Biochemist: The target is a bifunctional nuclease family protein from Spirochaetota: MSANTLVEADIWTVAQTEQGNVVFVRPKASDTVVPIFIGQLETQAILIALGHIELTRPLTHDLLLAVLGKLDASLLQIEINDLVDGTYYARLIVRQGQVDQVIDARPSDALALALRAGARIFIAEAVIEQAGMPVDMIRDVSRQSFGQGIGSVDEPVSSGGSSEPAAGTLEEKRQALETALGHAVESEDYERAAELRDALNRLQGE

The starting design is a 71-residue minibinder: SPSPEEVMEEFKERLGEEDPKDALEFLRSKVKKLSKEDAIELVFEILMEFAPQFNEEEIEILFEILREVLQ

Structure prediction before any mutation:
């Protein structure tokens, strides 16, 4: 099986976790999702696009597509093509005339652009292999954590984060742990997955 | 005026007691009493927390509310 093979995918959902905002990308015809942590502004850009919300002023992603259009170029597709040391890489495939250009991008920006342009989303099999996890595990855990609390969630406000480390350093550790967690769950090593989840919780100062 | 945290807590209570559409109308009325920044942040937070649990109509109402606070 070629690790460079691309599989068409969709955004399955976007969720807020205690570790941050996550977009879940699901390869078509698969029971696997790939969790990608994204920032708050990028989450909002994705949600605005998912809601088909037209703003009176263009967001950066709208402006970028307008620039492409003025240059007689179009976004053909985006690709989430690599995962290296906890960092996801994406690229835009842009056609101008008969020439295709490849532009490096963050996955969050690539997804926001693809939604706005109606472009197809692809993800590499190597990324799925490294970071994919069963959708049923996420659905069951999420529903048990959130669904039990819809009508009766008494989440004590534990905003006593006396450990507010530098965001960049914490984000790097969180990304690495999320990548390792994805691999442990994919390989059905649930004892390892529990250990990694505990390590992630400790980064939040629990 | 209510805080965003107070609105979130009452919204959660109403979801357990009422039709979700009624809880969403409560939300719509209360976000108008918040600052624009707080209303936007609260609606995004509710979308993120509850989107997997709402049906298509309920999600559309949330997007309508988001559109209203963003204007």

Where do they meet?

Structural biologist: Binder helix 3 sets F44 and M48 against a target helix around L47, with M48 also reaching the target's V14 to Q16 strand. Binder helix 4 covers the neighbouring target surface from I48 to L55, while binder L15, F50 and Q53 meet target loop residue I150. These structures, and every gain, loss or neutral effect we discuss, are computational estimates, not measurements.

Biochemist: The first candidate has P to L at position 52, in helix 3, where proline just grazes target T13. Can that be regarded as beneficial?

Structural biologist: No, it is predicted to be detrimental, so the starting design remains the running best. The candidate has no reliable placement on the target, leaving the cause unclear.

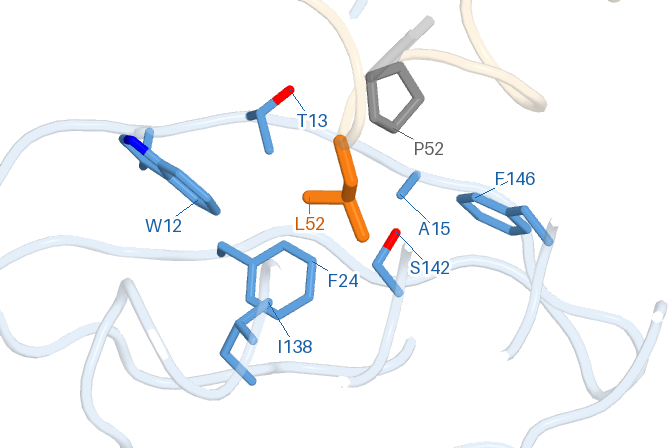
P to L at position 52 near target W12, T13 and A15, with the old side chain gray, the new one orange and target residues blue. These views use one predicted model apiece and draw its polar contacts as dashes; the discussion ignores those that don't recur across predictions.

Biochemist: In helix 4, binder L70 rests on target I48 and L55. Does L to Y at position 70 reduce binding?

Structural biologist: No, predicted binding increases, and this becomes the running best. Tyrosine lies against target I53 and L55, and its broad ring may suit that hydrophobic loop. The binder also shifts: its M48 gains a backbone hydrogen bond with target Q16, its P52 meets target W12 and A15, and its F44 leaves target I48.

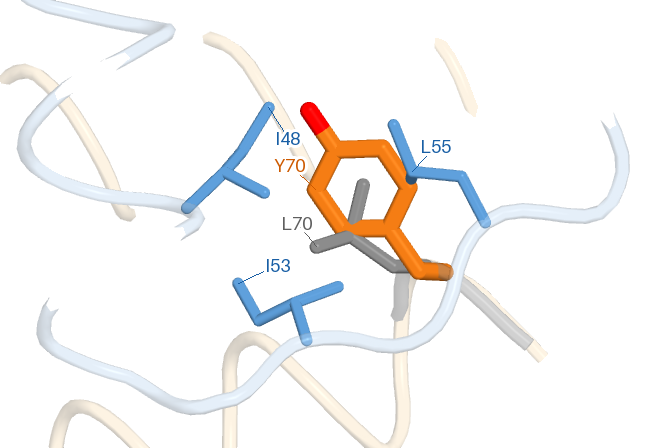
L to Y at position 70 beside target I48, I53 and L55, with the old binder overlaid on the new pose.

Biochemist: Take G to K at position 16, in helix 1, where glycine brushes target F146. Is this candidate worse at binding than the running best?

Structural biologist: No, they are predicted to be comparable, and glycine stays. Lysine only skims target F146, I150 and G151, probably too lightly to matter.

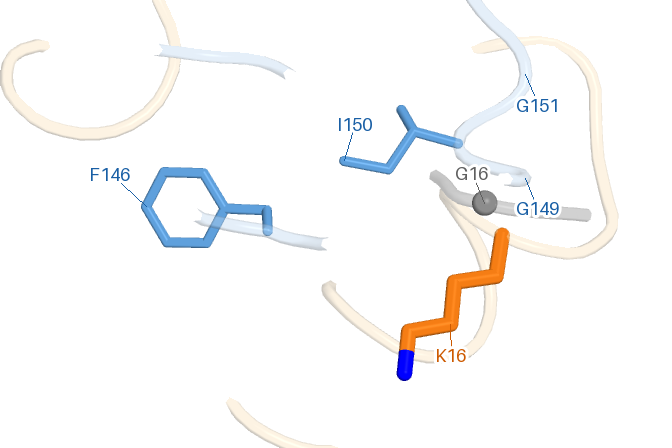
G to K at position 16 near target F146, I150 and G151.

Biochemist: Binder F63, in helix 4, sits against target L50 and G51. Can F to V at position 63 be considered beneficial?

Structural biologist: No, it is predicted to be highly detrimental, so phenylalanine stays. No dependable bound arrangement emerges. Valine may be too short to fill the ring's place against the target helix.

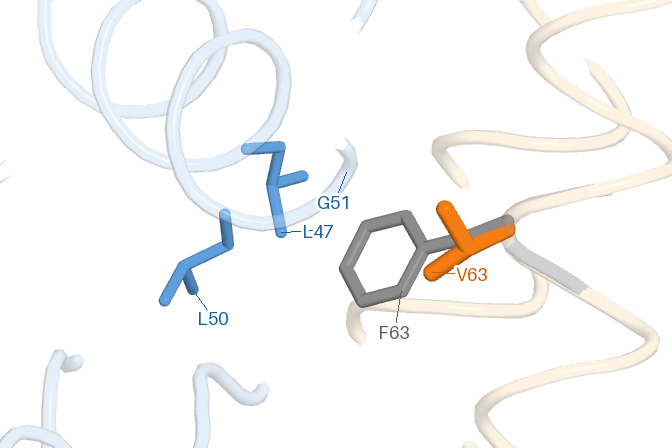
F to V at position 63 near target L47, L50 and G51, with the candidate overlaid on the earlier pose.

Biochemist: With Y70 in place, binder P52 contacts target W12 and A15. Does P to L at position 52 reduce binding in this setting?

Structural biologist: No, it increases predicted binding and joins the running best. Leucine keeps those partners and adds target I138. Binder F44 regains target I48 and binder A51 meets target A15, although binder Q53 loses its hydrogen bonding to target S142. The earlier shift plausibly brings a hydrophobic patch within leucine's reach, which would explain why the same substitution now fares differently.

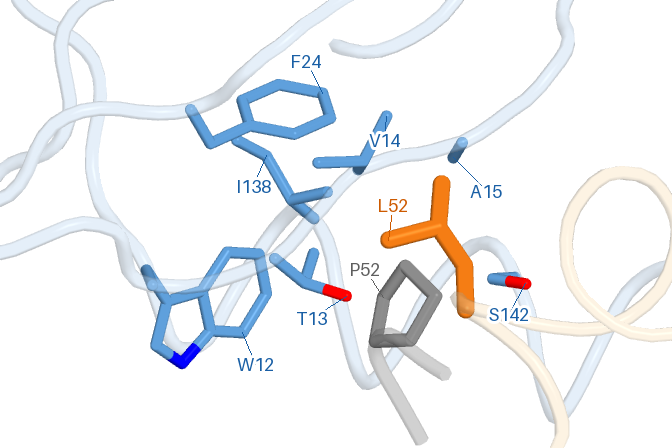
P to L at position 52 among target W12, A15 and I138.

Biochemist: Consider A to G at position 51, the helix 3 alanine resting on target A15. Is that candidate worse than the running best?

Structural biologist: Yes, far worse in the predictions, so alanine stays. Glycine makes no lasting target contact, though binder L52 picks up target T13. Losing the methyl group probably removes a close fit, and glycine may also loosen the helix.

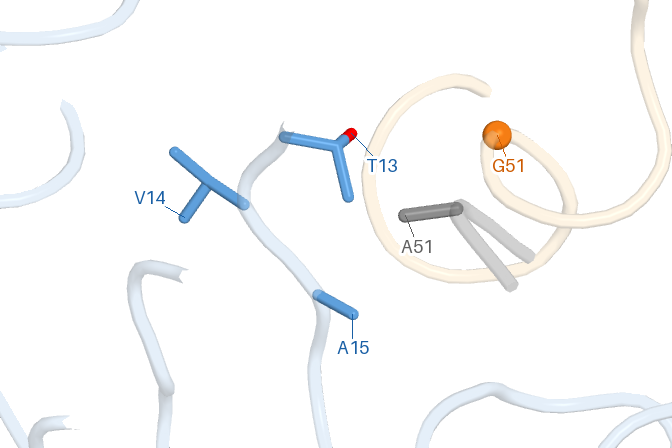
A to G at position 51 beside target T13, V14 and A15.

Biochemist: Binder E49, also in helix 3, hardly reaches target Q16. Is E to S at position 49 beneficial for engaging the target?

Structural biologist: No, it is predicted to be inconsequential and is not kept. The binder shifts, but serine likewise only grazes target Q16, suggesting that this side chain contributes little.

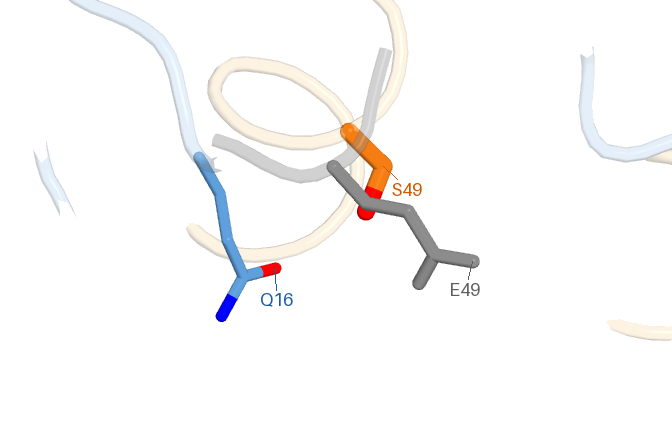
E to S at position 49 near target Q16.

Biochemist: One candidate combines F to Y at position 44, E to Q at position 49 and L to M at position 52, all in helix 3. On the target, the phenylalanine contacts Q44, L47 and I48, the glutamate brushes Q16, and the leucine meets W12, A15 and I138. Does the combination reduce binding?

Structural biologist: Yes, it reduces predicted binding, and none is kept. Tyrosine loses target I48, glutamine still brushes target Q16, and methionine trades target W12 for F24. Poorer hydrophobic packing could be responsible, but no single substitution can be blamed.

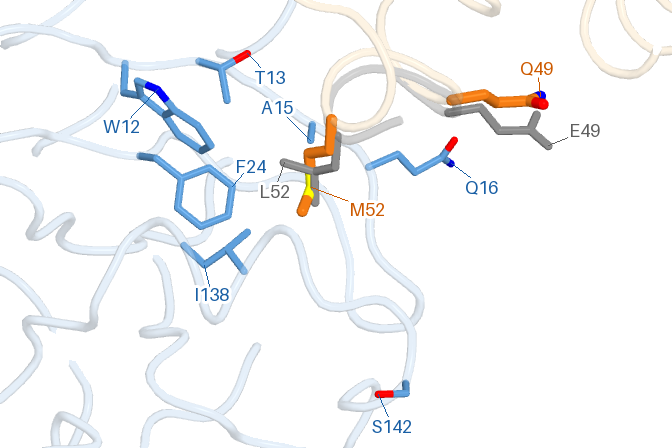
L to M at position 52 and E to Q at position 49 near target W12, A15, Q16, F24 and I138.

Biochemist: Binder F63 now covers target L47, L50 and G51. Is the candidate with F to Q at position 63 worse at binding?

Structural biologist: Yes, it is computed to be far worse, so phenylalanine stays. Glutamine retains only target G51, which binder R67 now also touches. Together with valine, this suggests that the patch needs both bulk and hydrophobicity.

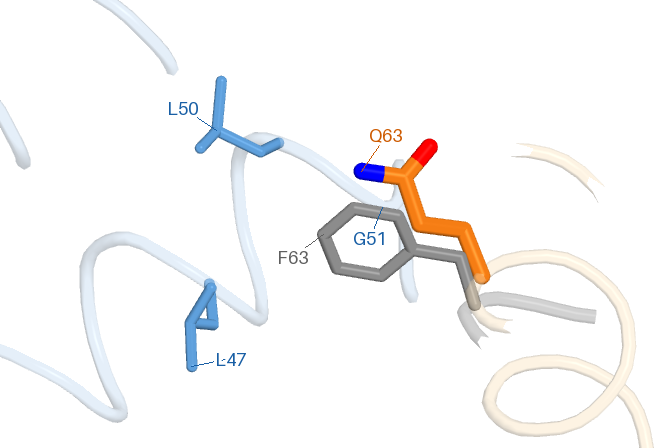
F to Q at position 63 beside target L47, L50 and G51.

Biochemist: Binder Q53, in helix 3, leans on target F146. Can Q to E at position 53 be regarded as beneficial?

Structural biologist: No, the predicted effect is neutral, and glutamine stays. Glutamate leans on the same ring, so their shared shape may matter more than charge.

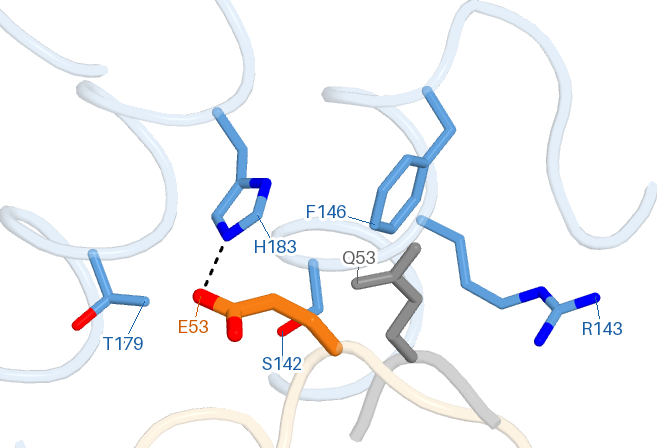
Q to E at position 53 near target S142, R143 and F146.

Biochemist: Binder M48 nestles among target V14, A15, Q16, N21, T43 and L47, with a backbone hydrogen bond to that Q16. Does M to F at position 48 reduce binding?

Structural biologist: Yes, predicted binding falls sharply, and the running best is unchanged. The candidate cannot be placed with confidence. A large, rigid ring may not fit between the target's strand and helix.

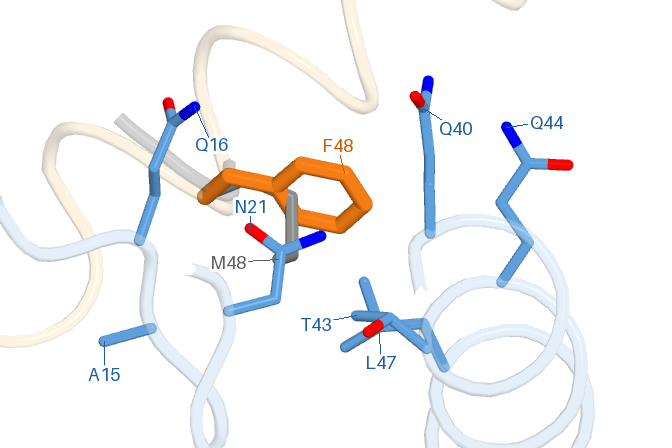
M to F at position 48 among target A15, Q16, N21, T43 and L47.

Biochemist: What about M to I at position 48, starting from those same contacts? Is that worse than the running best?

Structural biologist: No, it is predicted to be better and is carried forward. Isoleucine keeps the backbone hydrogen bond but packs only against target Q16, so the contacts do not explain the gain. Perhaps a compact side chain is easier to accommodate.

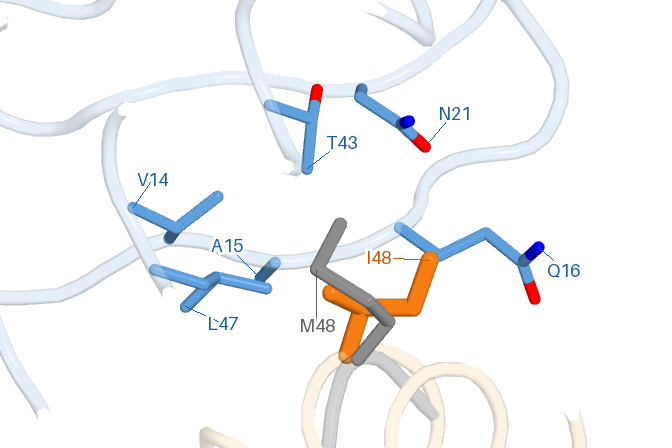
M to I at position 48 near target A15, Q16, T43 and L47, with the old binder overlaid on the new pose.

Biochemist: Binder L52 now touches target W12, A15, I138 and S142. Is L to F at position 52 beneficial?

Structural biologist: No, it makes little predicted difference, so leucine stays. The binder shifts, and the ring adds target T13 and F24 to those partners. Leucine may already supply the packing that matters.

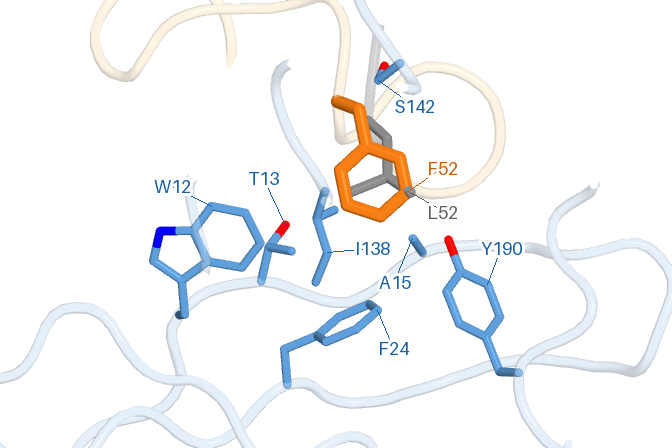
L to F at position 52 among target W12, T13, A15, F24, I138 and S142.

Biochemist: Another candidate has K to Q at position 30 in helix 2, E to K at position 49 in helix 3 and I to K at position 59 in helix 4. Binder K30 and I59 lack stable target contacts, and E49 grazes target Q16. Do these substitutions reduce binding?

Structural biologist: No, together they increase predicted binding, and all are kept. Binder K59 forms a hydrogen bond to target T13, while binder Q30 has no lasting contact and K49 only brushes target Q16. The new bond or the more positive charge could help, but their effects cannot be separated.

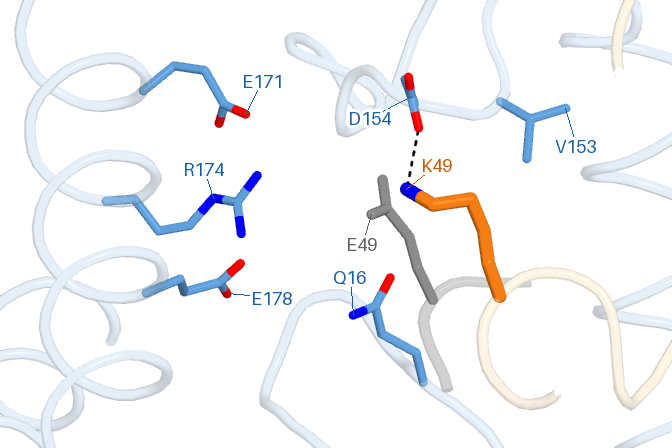
E to K at position 49, shown with target Q16, D154, E171 and E178.

Biochemist: Binder A51 still rests on target A15. Is the candidate with A to N at position 51 worse than the running best?

Structural biologist: Yes, it is predicted to be much worse, and alanine stays. Asparagine hydrogen bonds to target T13 and the backbone of target V14, but binder K59 loses its bond to T13, and binder I48 exchanges target A15 for T43 and L47. With glycine also faring badly, the likely preference is for a methyl group that lets helix and strand sit snugly together.

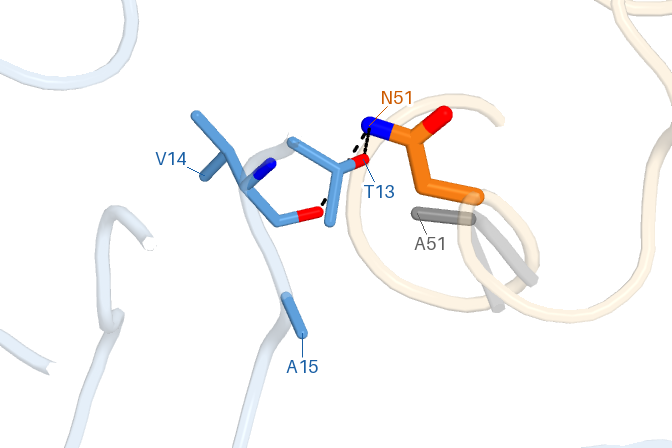
A to N at position 51 beside target T13, V14 and A15.

Biochemist: Which design is best overall?

Structural biologist: The one carrying Q30, I48, K49, L52, K59 and Y70: SPSPEEVMEEFKERLGEEDPKDALEFLRSQVKKLSKEDAIELVFEILIKFALQFNEEEKEILFEILREVYQ

It is predicted to bind far better than the starting design, with a confidently modelled interface.

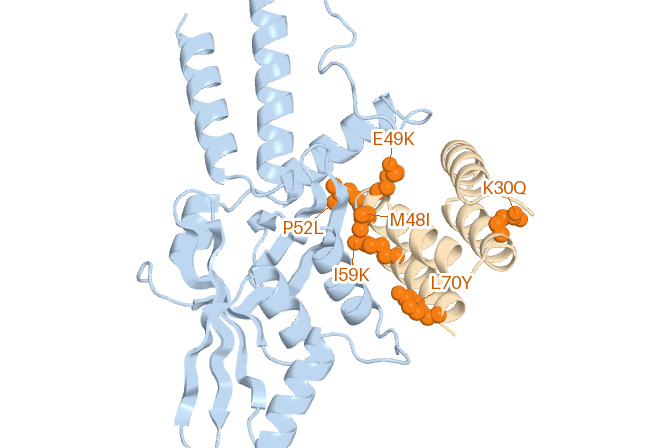
The whole final complex, with the target pale blue, the binder pale orange and side chains that differ from the start as orange spheres.

Biochemist: So what does this target want from a binder?

Structural biologist: The predictions favor a largely hydrophobic face on helices 3 and 4. Aromatic side chains suit the target's helix and adjoining loop: binder F44 on target Q44, L47 and I48, binder F63 on target L47, L50 and G51, and binder Y70 on target I53 and L55. Binder L66 and R67 also cover target I53.

Along the target strand, they favor careful sizing: a compact isoleucine at binder position 48, alanine at 51, and leucine or phenylalanine at 52, with leucine helping only once Y70 is present. Hydrogen bonds join the backbones of binder I48 and target Q16, binder K59 to target T13, and binder R67 to the backbone of target G51.

Binder positions 16, 49 and 53 appear more tolerant. The predictions argue against a small or polar residue at 63, phenylalanine at 48, and glycine or asparagine at 51, even though asparagine makes new hydrogen bonds.